Client: The target is large ribosomal subunit protein eL18: MPPNPTGPTNVELRMLIRFLRRAANEYKAAIWDYVADLLEKPTRRRVEVNVGKINRLVNDGDVVVVPGKVLGYGVLSKRVTIAAWSFSRGALDAIKKAGAEAITIPELVRRNNKGSNVKIII

The starting nanobody, numbered sequentially, is: EVQLVESGGGLVQPGGSLRLSCAASGFSLDDHFMYWVRQAPGKGLEWVSEIIAIFDYWKYADSVEGRFTISRDNAKNTLYLQMNSLRPEDTAVYYCAKADLDQPSDVNYFDSRGQGTLVTVSS

Computed backbone of the complex, before any changes:
């Protein structure tokens, strides 16, 4: 195990991963373990998804989790709830324009403990 | 050395309010999952509230939702529990508690807690 994590975001990510593993155990919801696995990847392998890809994969009213960063390229026209580790400024603007919602992953877990009907987009 | 010191307990009438404090030293509140828990006479520990400050995240037990508010002051490295609309069933010793990132995933594990502060709600 590396003894020295780098930067404040590294500590925050470790806390998120532990939060998700606790939630998976507490709610018997394997989705949170899977999201945690994807977040544990080194930065260069972390998921980055543009809003255009999200738009192609979802319907209005869907709830999605991106275990990584959401970027702003493309058009988002569907009213979806998107939870992610981080959002670029362009992604936040596109989400707002669509009447969609950007939330944190802990907030998604609070709203939907078992992750029922949550789509994972990579 | 990690220390947690609770204060602010006392005797209060039903419907009253108290604010509990938990002064933390030896660690940063931002780097830990922090809790308020309580123990009523003759009962086990009951989880009351959680704060994960770095996520701007709070969670409350159903029995206190809408009446209690957890907060913090980073400059003083102190947690607070504002307790409003107190009821006799809120009578307990209240503890603040800390969980380490490297602990097992057991949600009931705390690596540190203070000595507690007594809250008595009585007519």
């Amino acid at each position: 195990m590396p003894p020295n994590p780098t930067g404040p975001t590294n500590v925050e990510l470790r806390m998120l991963i532990r939060f998700l593993r606790r939630a998976a155990n507490e709610y018997k919801a394997a989705i949170w373990d899977y999201v945690a696995d994807l977040l544990e990847k080194p930065t260069r392998r972390r998921v980055e998804v543009n809003v255009g890809k999200i738009n192609r994969l979802v319907n209005d009213g869907d709830v999605v989790v991106v275990p990584g960063k959401v970027l702003g390229y493309g058009v988002l026209s569907k009213r979806v709830t998107i939870a992610a580790w981080s959002f670029s400024r362009g992604a936040l603007d596109a989400i707002k324009k669509a009447g969609a919602e950007a939330i944190t992953i802990p907030e998604l877990v609070r709203r939907n403990n078992k992750g029922s009907n949550v789509k994972i987009i990579i | 050395e990690v220390q947690l010191v609770e204060s602010g307990g006392g005797l209060v009438q039903p419907g009253g309010s108290l604010r509990l404090s938990c002064a933390a030293s030896g660690f940063s509140l931002d780097d830990h999952f922090m809790y308020w828990v309580r123990q009523a006479p003759g009962k086990g520990l009951e989880w009351v509230s959680e704060i994960i400050a770095i996520f701007d995240y709070w969670k409350y037990a159903d029995s206190v939702e809408g009446r209690f508010t957890i907060s913090r002051d980073n400059a003083k490295n102190t947690l607070y529990l504002q307790m409003n609309s107190l009821r006799p069933e809120d009578t307990a010793v209240y503890y603040c508690a800390k969980a380490d990132l490297d602990q097992p995933s057991d949600v009931n594990y705390f690596d540190s807690r203070g000595q507690g502060t007594l809250v008595t709600v009585s007519s």

Consultant: Every structure and binding outcome here is computed, and none is measured.

Client: Binder I54, in CDR2, rests against target E12 and M15. How does I54H stack up against the starting design?

Consultant: Far behind in predicted binding. No reliable pose emerges, perhaps because a polar ring suits this helical surface less than an aliphatic chain.

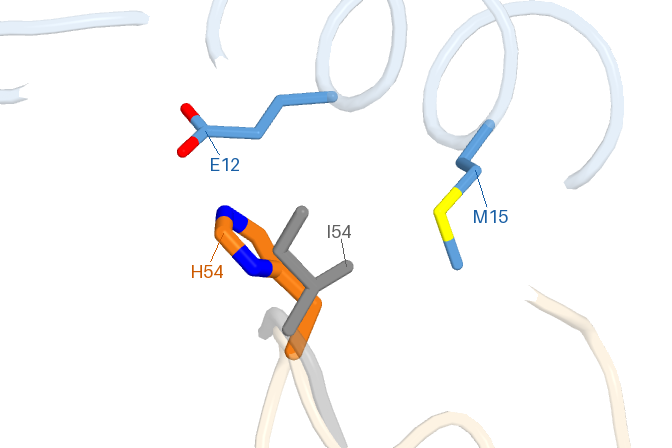
I54H beside target E12 and M15, with the old side chain gray, the new one orange and target residues blue. The close-ups each come from a single predicted structure, whose polar contacts are dashed; the description keeps to bonds found in a majority of the models.

Client: Binder E50, in CDR2, forms a salt bridge with target R22. Tell me plainly whether E50T helps or harms.

Consultant: It harms predicted binding severely. The pose becomes uncertain, probably because short, neutral threonine cannot replace the charge pair.

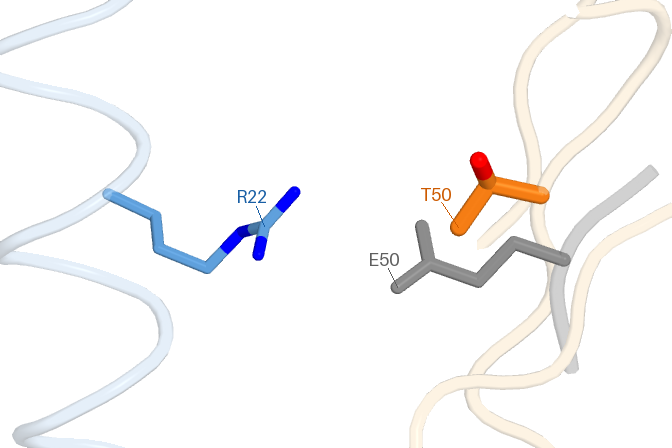
E50T beside target R22.

Client: Binder F55, in CDR2, contacts target E12, M15, L16 and P106. Is F55L predicted to bind less well?

Consultant: No, better binding is expected, making this the incumbent. Leucine trades target E12 for F19 and may fit the hydrophobic patch more neatly. Binder I54 gains target V11, while binder D100 loses a backbone hydrogen bond to target R18.

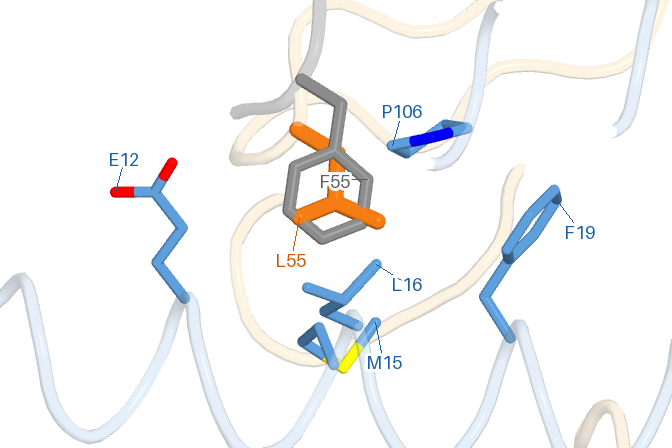
F55L among target E12, M15, L16, F19 and P106.

Client: E50Y replaces the glutamate paired with target R22. How does it compare with the incumbent?

Consultant: Far behind, as modelled, with no dependable pose. Small and large neutral replacements both fare badly, suggesting that the charge matters.

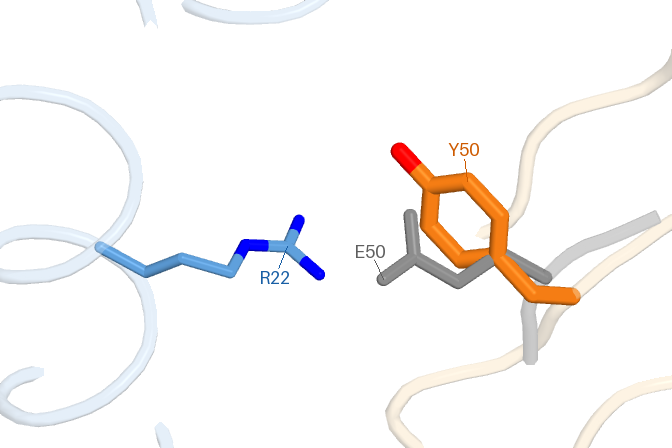
E50Y overlaid on the earlier pose, beside target R22.

Client: Binder I54 now touches target V11, E12 and M15. Does I54H help or harm in this background?

Consultant: It greatly harms predicted binding. The complex is again uncertain, so histidine seems unsuitable whether its neighbour is phenylalanine or leucine.

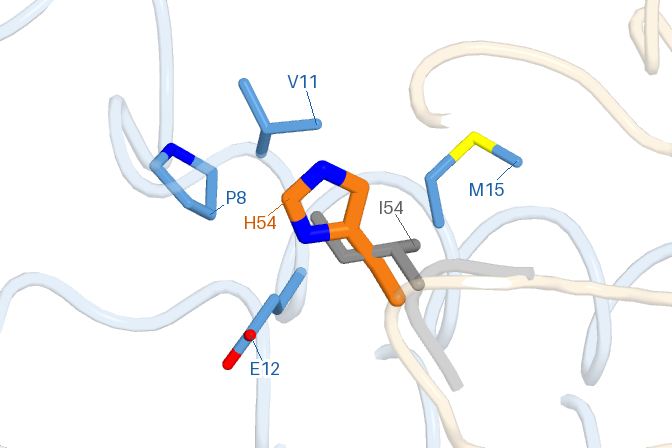
I54H near target P8, V11, E12 and M15.

Client: In CDR2, Y57 lies against target F19, P106 and R110, and binder W58 grazes that arginine. Is Y57D with W58E expected to weaken binding?

Consultant: Yes, much weaker binding is predicted, without a credible pose. Acids near an arginine apparently cannot replace aromatic packing, though neither mutation is isolated.

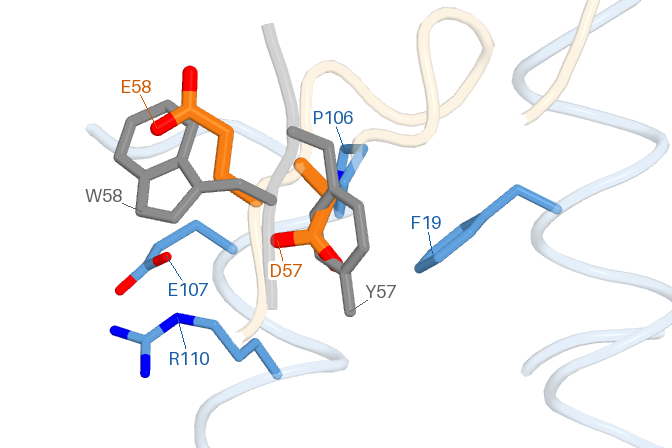
Y57D and W58E overlaid on the earlier pose, near target F19, P106, E107 and R110.

Client: Where does I54M stand, changing the residue against target V11, E12 and M15?

Consultant: Roughly level in predicted binding, so the incumbent keeps isoleucine. Methionine touches the same residues, suggesting that another nonpolar chain can serve here.

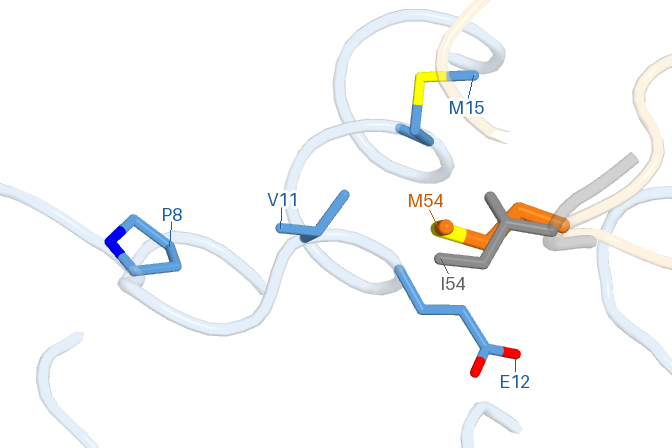
I54M near target P8, V11, E12 and M15.

Client: Binder Y35, in CDR1, brushes target R22, while binder L55 contacts target M15, L16, F19 and P106. Does Y35F with L55V help or harm?

Consultant: It harms badly in the predictions, leaving no trustworthy pose. Valine may be too short for the patch, but the lost tyrosine hydroxyl could also matter.

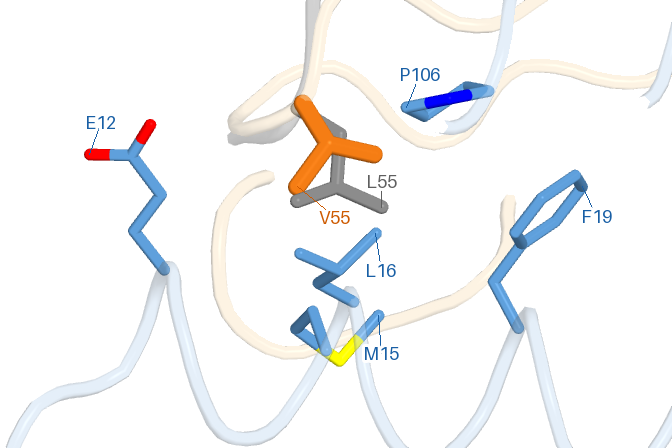
L55V among target E12, M15, L16, F19 and P106.

Client: Binder Y57 covers target F19, P106 and R110, and Q103 in CDR3 skims target R22. Is Y57F with Q103Y expected to bind less well?

Consultant: No, comparable binding is expected, and the incumbent stays. Binder F57 keeps those contacts, while Y103 finds no stable partner. At 57, the ring probably matters more than the hydroxyl.

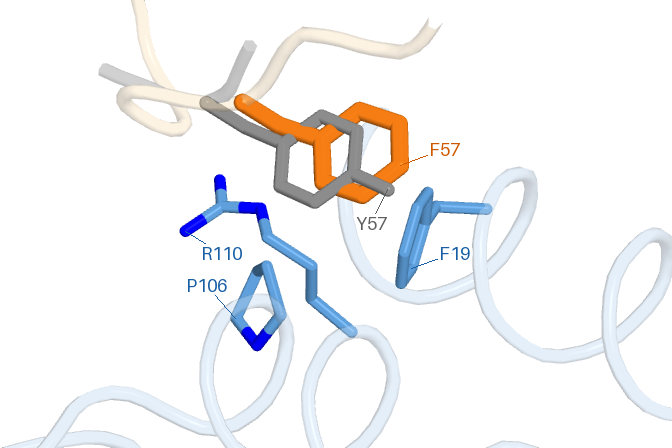
Y57F beside target F19, P106 and R110.

Client: Binder P104, in CDR3, has no lasting target contact. How does P104R rank?

Consultant: Far behind in computed binding, with an uncertain pose. Direct contacts don't explain this, though proline may shape the loop.

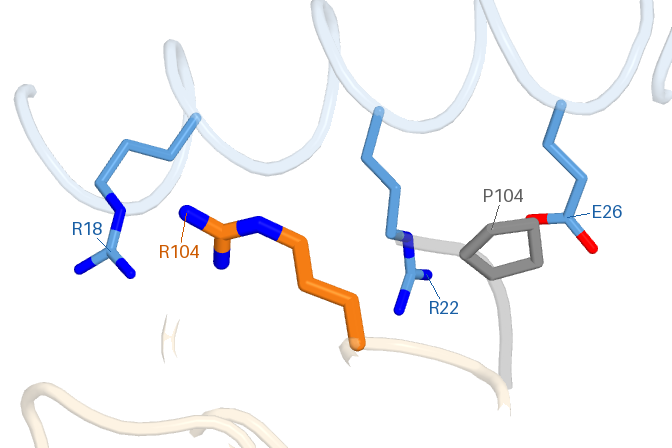
P104R overlaid on the earlier pose, near target R18, R22 and E26.

Client: L55W enlarges the residue against target M15, L16, F19 and P106. Plainly, does it help or harm?

Consultant: It harms predicted binding. Tryptophan keeps those partners and adds packing and a hydrogen bond with target E12, and binder D102 gains a salt bridge to target R14. However, binder I54 loses target V11, and binder K59 loses its hydrogen bond to target Y27. The bulk may shift the whole binder.

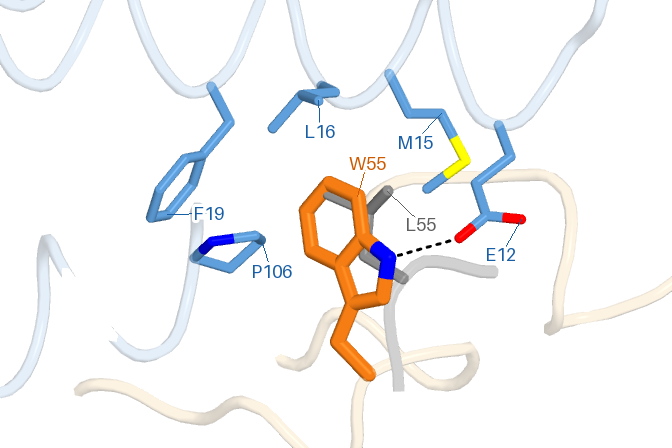
L55W among target E12, M15, L16, F19 and P106.

Client: F33 in CDR1 presses on target M15, R18, F19 and R22, while S105 in CDR3 lightly touches target R22 and E26. Is F33S with S105R predicted to bind less well?

Consultant: No, better binding is predicted, and both mutations enter the incumbent. Binder S33 only grazes target M15 and R22. Binder R105 forms a salt bridge with target E26 and a hydrogen bond with target Y27, and lies against target R22 despite their like charges. Binder L101 also gains contact with that arginine. These additions may outweigh the lost ring, but neither mutation can be credited alone.

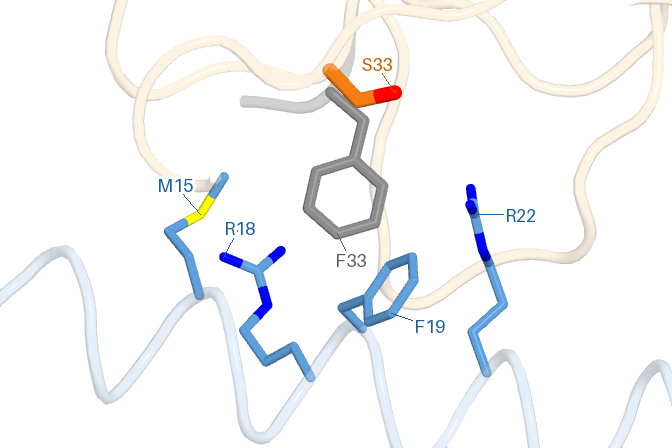
F33S beside target M15, R18, F19 and R22.

Client: Binder D31, in CDR1, just reaches target V11 and M15. How does D31M stack up?

Consultant: Far behind the incumbent in predicted binding, with no reliable pose. Such light contacts don't explain so large a drop.

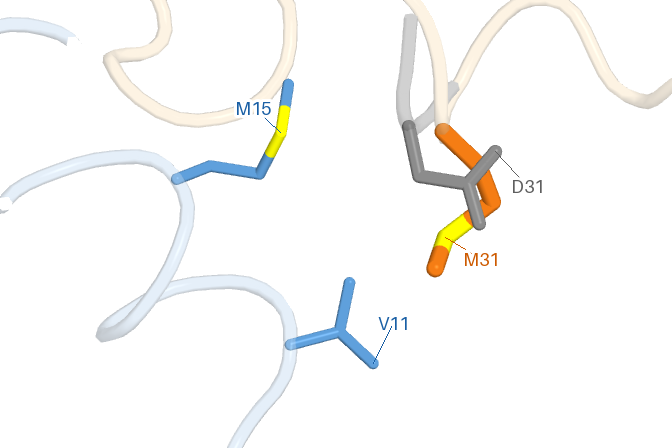
D31M overlaid on the earlier pose, near target V11 and M15.

Client: D31S alters that same lightly touching residue, and D102E lengthens a CDR3 acid bridged to target R18. Does the pair help or harm?

Consultant: It harms modelled binding greatly, and the placement becomes doubtful. The salt bridge may need aspartate's shorter reach, or losing binder D31 may be enough.

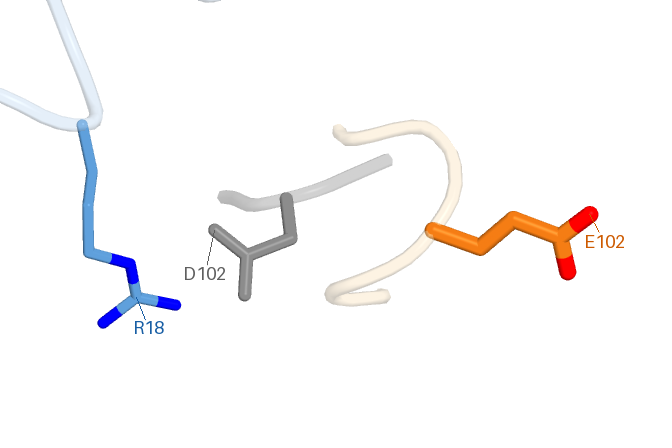
D102E overlaid on the earlier pose, beside target R18.

Client: Binder R105 engages target R22, E26 and Y27. Is R105E expected to bind less well?

Consultant: Yes, far weaker binding is predicted. No convincing pose remains, plausibly because glutamate repels target E26, whatever attraction target R22 offers.

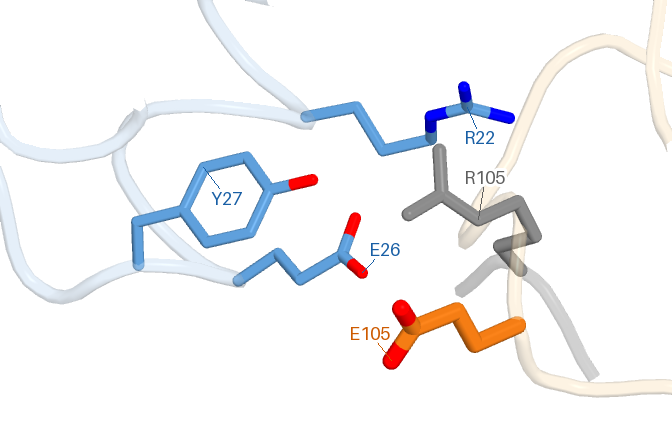
R105E overlaid on the earlier pose, near target R22, E26 and Y27.

Client: D102N changes only the aspartate paired with target R18. Where does this variant stand?

Consultant: Far behind, by prediction, and without a settled pose. Asparagine is similar in size but neutral, which points to the lost charge.

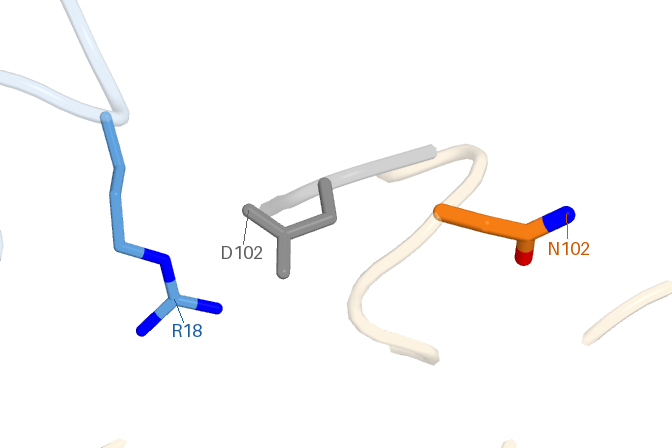
D102N overlaid on the earlier pose, beside target R18.

Client: Binder F110, in CDR3, makes no persistent target contact. Tell me whether F110I helps or harms.

Consultant: It helps predicted binding and joins the incumbent. Isoleucine has no stable target partner either, so the contacts leave the gain unexplained.

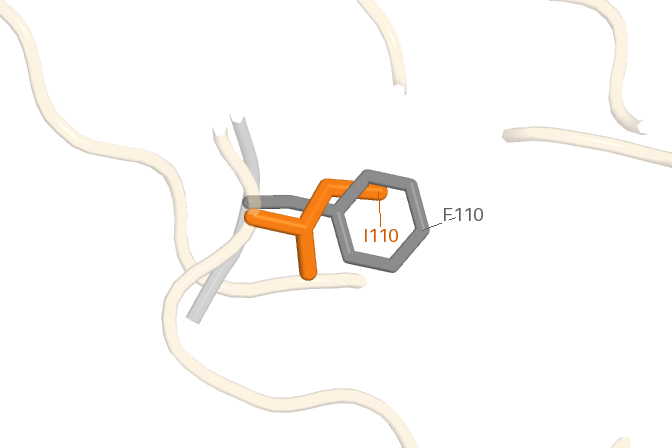
F110I, with no target residue close enough to be drawn.

Client: Which variant is best overall?

Consultant: The one carrying F33S, F55L, S105R and F110I, which has a confidently modelled interface and is predicted to bind far better than the start: EVQLVESGGGLVQPGGSLRLSCAASGFSLDDHSMYWVRQAPGKGLEWVSEIIAILDYWKYADSVEGRFTISRDNAKNTLYLQMNSLRPEDTAVYYCAKADLDQPRDVNYIDSRGQGTLVTVSS

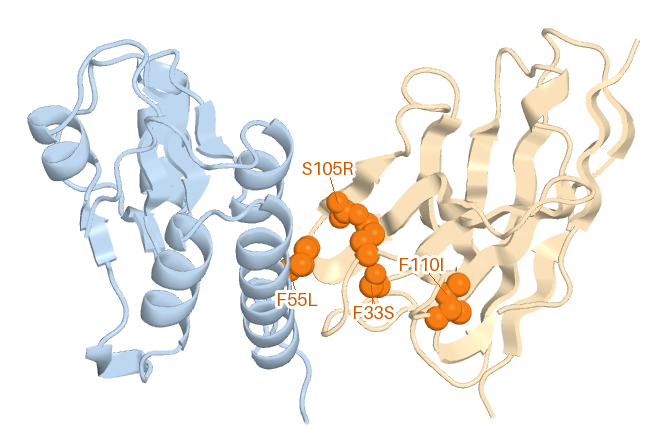
The whole final complex, with the target pale blue, the binder pale orange and side chains that differ from the start as orange spheres.

Client: What does this target want from a binder?

Consultant: The predictions favor nonpolar CDR2 side chains against the target's helices. Binder I52 meets target F19, and isoleucine or methionine at 54 covers target V11, E12 and M15. Leucine at 55 suits target M15, L16, F19 and P106 better than phenylalanine or tryptophan does. An aromatic ring at 57 spans target F19, P106 and R110, with binder W58 also against that arginine.

Around this patch, they favor complementary charges: binder E50 for target R22, binder D100 and D102 for target R18, and binder R105, introduced together with S33, for target E26 and neighbouring Y27. Binder L101 adds packing across target M15, R18, F19 and R22. Binder D31, P104 and I110 are also preferred, although they make little or no contact.

They argue against histidine at binder position 54, tryptophan at 55, a pair of acids at 57 and 58, neutral replacements at 50 or 102, and charge reversal at 105.